Researcher: The target is a site-specific integrase from Gammaproteobacteria: MLRRQAAKQYGIEIPSQVPMTLVVEHLLAKKDRLAANTWRQYRAALSYAIEQELSITPDTVELEELQAAHRQLARESGYGTNKKGNSTSSNKLKSIKQNDFDIISDYLRSQIGNHQYALALLTWMQAGEATGLRPSEWESAQIIDLDGHTALKIENAKHTNGRGNGSHRHLILDALEPEKVNAIKDMIFMLDGFSREMSFKSFYDGVRSYNYSAVRTALGKRSKYPTLYTYRHQFTANCKASNLSRKEVAALLGQASDATAPLHYGRKQQGRKGATKVKPLAREVETVREKHNQFNIAEYKKVSGIKK
The starting design is a 64-residue minibinder: MDEEKFKKAAELLIAEAKEKKIPKKILQIMLDQLRENGIDELVTQFLRNHFPDSAEEVIEIIES
Where do they meet?

Modeller: On a mostly helical patch of the target, where hydrophobic Leu119, Phe189, Met190 and Phe194 lie among charged Lys185, Asp186, Asp192, Arg196 and Glu197. The binder presents helices 2 and 3 and a loop. Every residue we discuss numbered above 100 is the target's. Structures and outcomes alike are predictions, with no affinity measurements behind them.

Researcher: The first trial is p.Asn37Lys, in helix 2. What happens?

Modeller: Predicted affinity rises, and this becomes the reference, the running best on which swaps are built. Asn37 has no steady target contact, whereas lysine forms a salt bridge with Asp192. That attraction apparently outweighs having the target's positive Arg196 nearby.

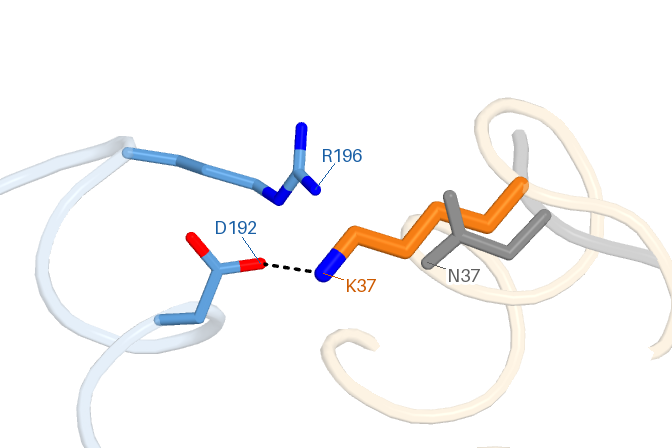
The p.Asn37Lys swap, with the old side chain gray, the new one orange, and target Asp192 and Arg196 blue. Each close-up shows one of several predicted models, with close polar atoms joined by dashes; the discussion ignores those that don't recur across predictions.

Researcher: And p.Ile26Val, in the same helix?

Modeller: It comes out far behind in the prediction. Both side chains rest against target Leu119, so the contacts don't explain the drop. Valine is one carbon smaller and may fill the space less well.

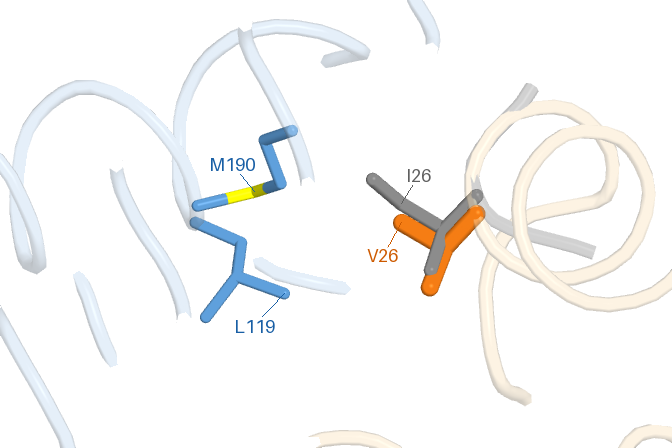
The p.Ile26Val swap beside target Leu119 and Met190.

Researcher: What about p.His50Asn, in helix 3?

Modeller: Predicted affinity is about level, so histidine stays. Asparagine keeps the hydrogen bond to target Asp186 but gives up packing against Leu119. The binder also loses Gln33's hydrogen bond to Arg196 and Leu42's contact with Ile188, seemingly at little net cost.

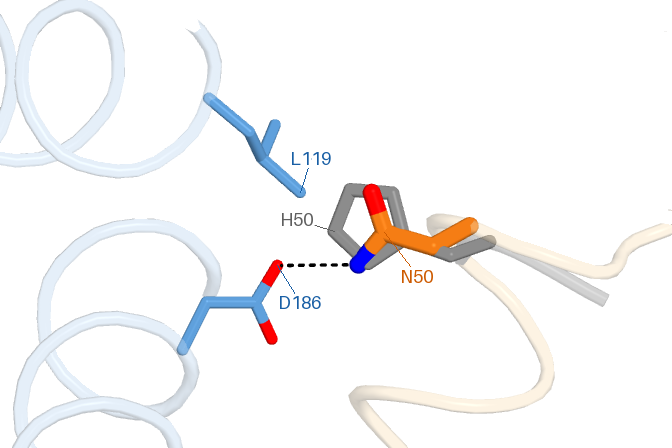
The p.His50Asn swap with target Leu119 and Asp186.

Researcher: Back in helix 2, how does p.Lys37Tyr fare?

Modeller: The calculation disfavors it, and lysine remains. Tyrosine still reaches target Asp192, but a hydrogen bond replaces the salt bridge. This suggests that the positive charge matters beyond simply reaching the carboxylate.

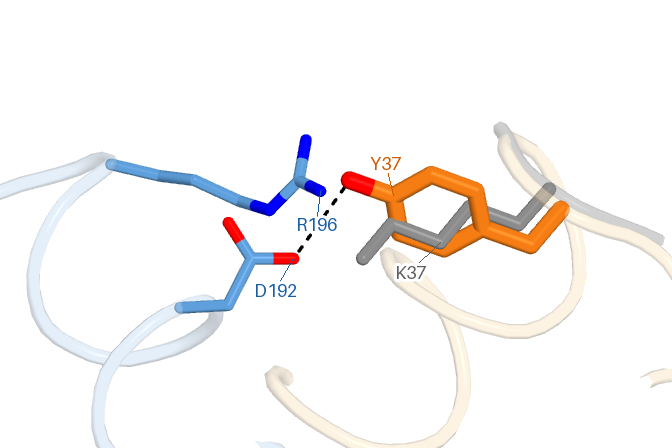
The p.Lys37Tyr swap near target Asp192 and Arg196.

Researcher: And next door, p.Glu36Thr?

Modeller: It roughly ties with the reference in the prediction and isn't kept. Glutamate's salt bridge to target Arg196 gives way to a hydrogen bond and packing with that same arginine, which may compensate.

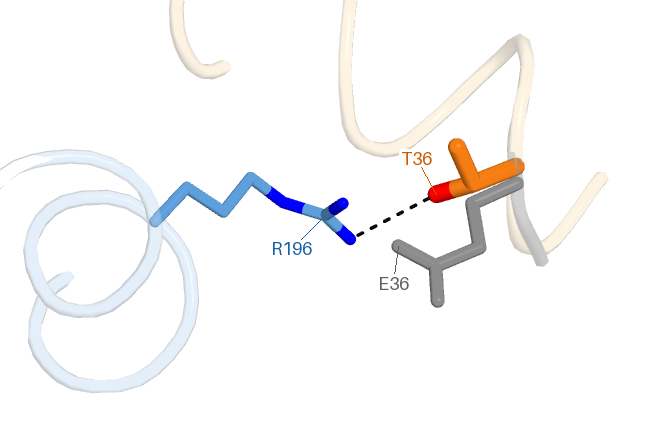
The p.Glu36Thr swap with target Arg196.

Researcher: What does p.Leu42Trp do in helix 3?

Modeller: It is predicted to destabilize the complex greatly, so leucine stays. Leucine touches target Lys185 and Ile188. Tryptophan adds Ile143 and Phe189, and binder Gln45 gains hydrogen bonds to Asp186 and the Asn182 backbone. However, binder Met30 loses its packing against Phe189, as does Glu41 against Lys185. The bulky ring may make its contacts by disturbing its neighbours' fit.

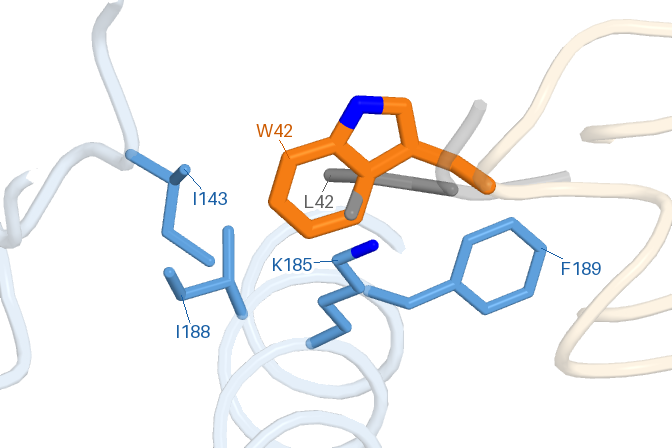
The p.Leu42Trp swap among target Ile143, Lys185, Ile188 and Phe189.

Researcher: A turn further along, p.Phe46Tyr?

Modeller: Predicted affinity falls sharply, and the reference stands. The ring still meets target Phe189 and Met190 but leaves Asp186, while binder Met30 and Leu42 lose contact with Phe189 and Ile188, respectively. The added hydroxyl probably fits poorly here, since burying a polar group without a partner is costly.

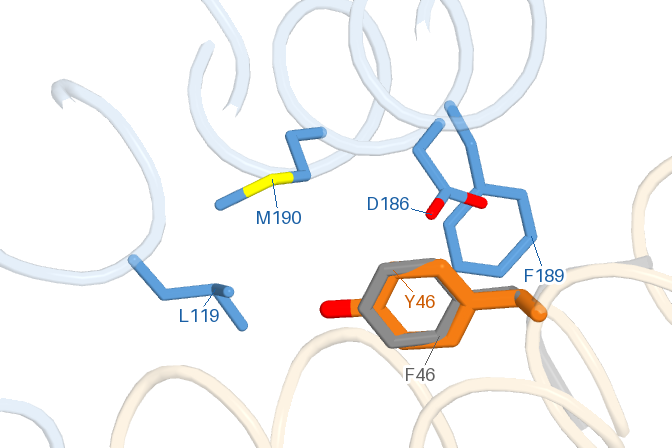
The p.Phe46Tyr swap with target Leu119, Asp186, Phe189 and Met190.

Researcher: And its neighbour, p.Gln45Asn?

Modeller: That comes out ahead in the prediction and joins Lys37 in the reference. Like glutamine, asparagine lies against target Asn182 and Lys185, but it adds hydrogen bonds to Asp186 and the Asn182 backbone. The shorter side chain seems to position its amide better, enough to offset binder Gln33 losing its hydrogen bond to Arg196.

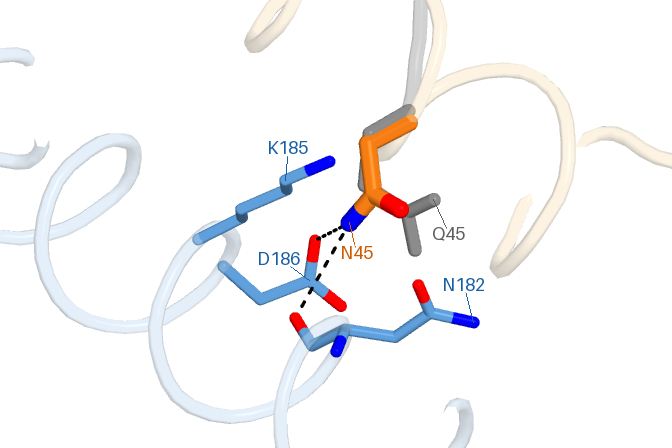
The p.Gln45Asn swap beside target Asn182, Lys185 and Asp186.

Researcher: How about p.Ile26Glu, in helix 2?

Modeller: It is strongly disfavored by the calculation and dropped. Contact with target Leu119 persists, binder Gln33 regains its bond to Arg196, and Leu42 parts from Ile188. The likely problem is a carboxylate shedding water to sit against a hydrophobic side chain, with no salt bridge in return.

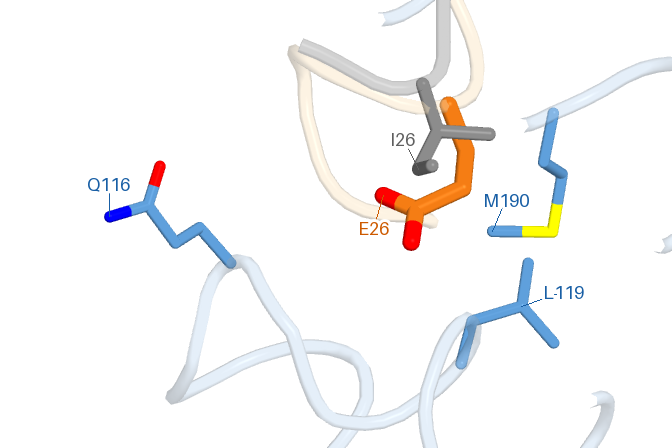
The p.Ile26Glu swap near target Gln116, Leu119 and Met190.

Researcher: What does p.Ile26Val do now that Asn45 is present?

Modeller: Predicted affinity again falls steeply, so isoleucine is retained. Valine still touches target Leu119, leaving no clear cause in the contacts. Taken with glutamate, it suggests that this position depends on both hydrophobicity and isoleucine's size or shape.

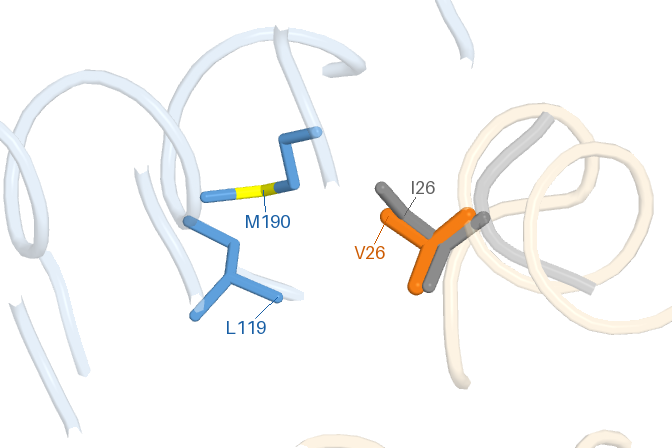
The p.Ile26Val swap with target Leu119 and Met190.

Researcher: And p.Asn49Lys, in helix 3?

Modeller: It comes out behind in the prediction and is set aside. Asparagine's hydrogen bond to target Asp186 becomes a salt bridge, which alone doesn't account for a loss. Perhaps desolvating and ordering the flexible lysine costs more than the pairing returns.

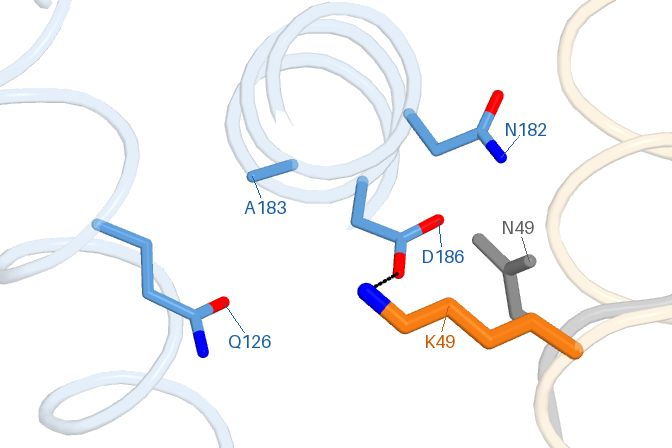
The p.Asn49Lys swap among target Gln126, Asn182, Ala183 and Asp186.

Researcher: In the loop before helix 2, what comes of p.Pro23His?

Modeller: It is predicted to stabilize the complex, and the reference now carries it alongside Lys37 and Asn45. Proline touches target Ile112 and Gly113. Histidine leaves Ile112 but lies along Gly113, Asn114, His115 and Gln116, hydrogen bonding to the Gln116 backbone. Binder Lys25 also gains contact with Gln116. A polar ring plausibly suits this stretch, where a target helix runs into a loop with backbone groups available for bonding.

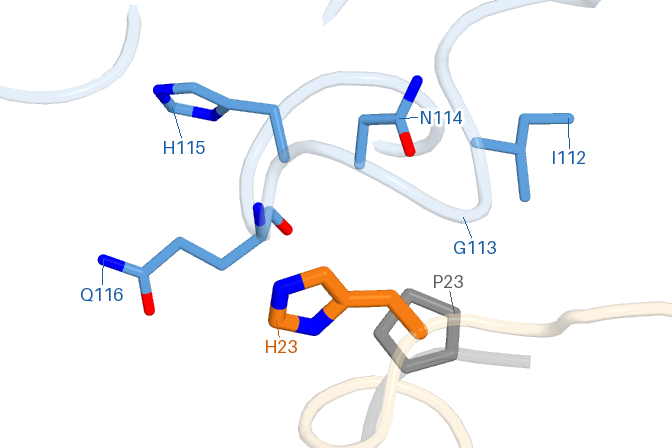
The p.Pro23His swap beside target residues Ile112 through Gln116.

Researcher: What about p.Asn49Trp, in helix 3?

Modeller: Predicted affinity hardly moves, so asparagine stays. Tryptophan trades the hydrogen bond to target Asp186 for packing against Pro178, Glu179 and Asn182, while binder Asn45 loses both its packing and its hydrogen bond with Asn182. Gains and losses appear to cancel.

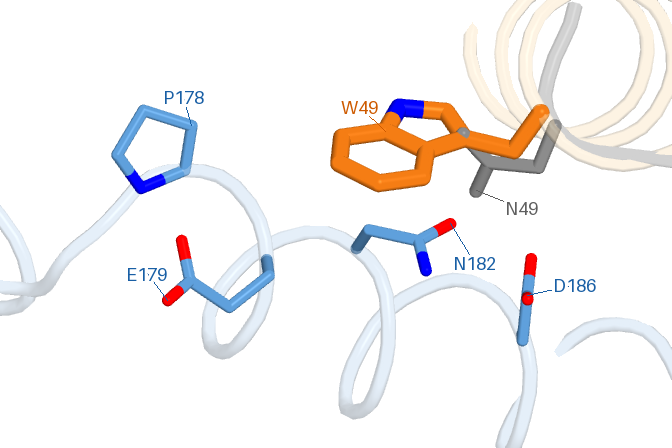
The p.Asn49Trp swap with target Pro178, Glu179, Asn182 and Asp186.

Researcher: And p.His50Asn on this reference?

Modeller: The calculation again has no real preference, and histidine is kept. Contact with target Leu119 goes while the hydrogen bond to Asp186 survives, suggesting that this position's packing contributes little.

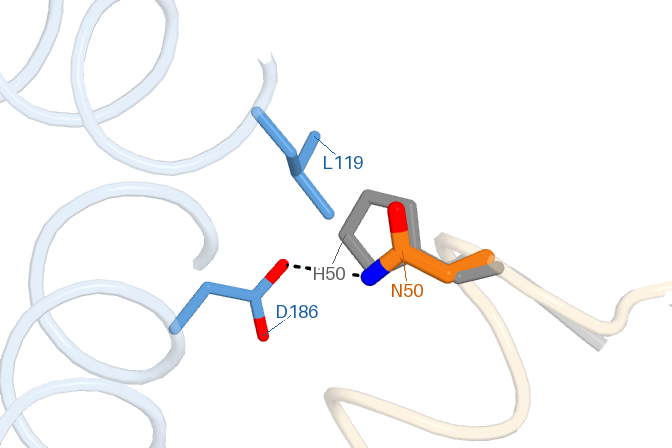
The p.His50Asn swap near target Leu119 and Asp186.

Researcher: Which design is best overall?

Modeller: The one combining p.Pro23His, p.Asn37Lys and p.Gln45Asn. It comes out far ahead of the start in the prediction, with a confidently modelled interface. Its sequence is: MDEEKFKKAAELLIAEAKEKKIHKKILQIMLDQLREKGIDELVTNFLRNHFPDSAEEVIEIIES

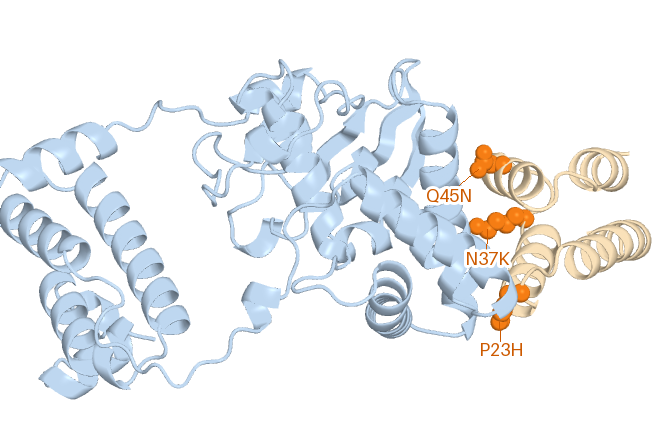
The final complex, with the target pale blue, the binder pale orange, and side chains that differ from the start as orange spheres.

Researcher: So what does this target want from a binder?

Modeller: The predictions favor a closely fitted hydrophobic centre: binder Ile26 against target Leu119, Leu42 against Lys185, Ile188 and Phe189, and Phe46 against Leu119, Phe189 and Met190. Binder Ile29, Met30, Gln33 and Val43 also surround Phe189 in the model, though no trial changes them.

Around that centre, they favor well-placed polar groups: histidine at 23 for the Gln116 backbone, a positive side chain at 37 for Asp192, and a short amide at 45 for Asn182 and Asp186. Positions 36 and 50 accept the alternatives tried, which keep polar links to Arg196 and Asp186, respectively. Position 49 does about equally well with asparagine or tryptophan.

The calculations argue most strongly against shortening Ile26 or making it acidic, enlarging Leu42 to tryptophan, and adding a hydroxyl to Phe46. They also disfavor tyrosine at 37 and lysine at 49. Extra contacts or a new salt bridge don't guarantee higher predicted affinity; the side chain apparently has to fit its surroundings too.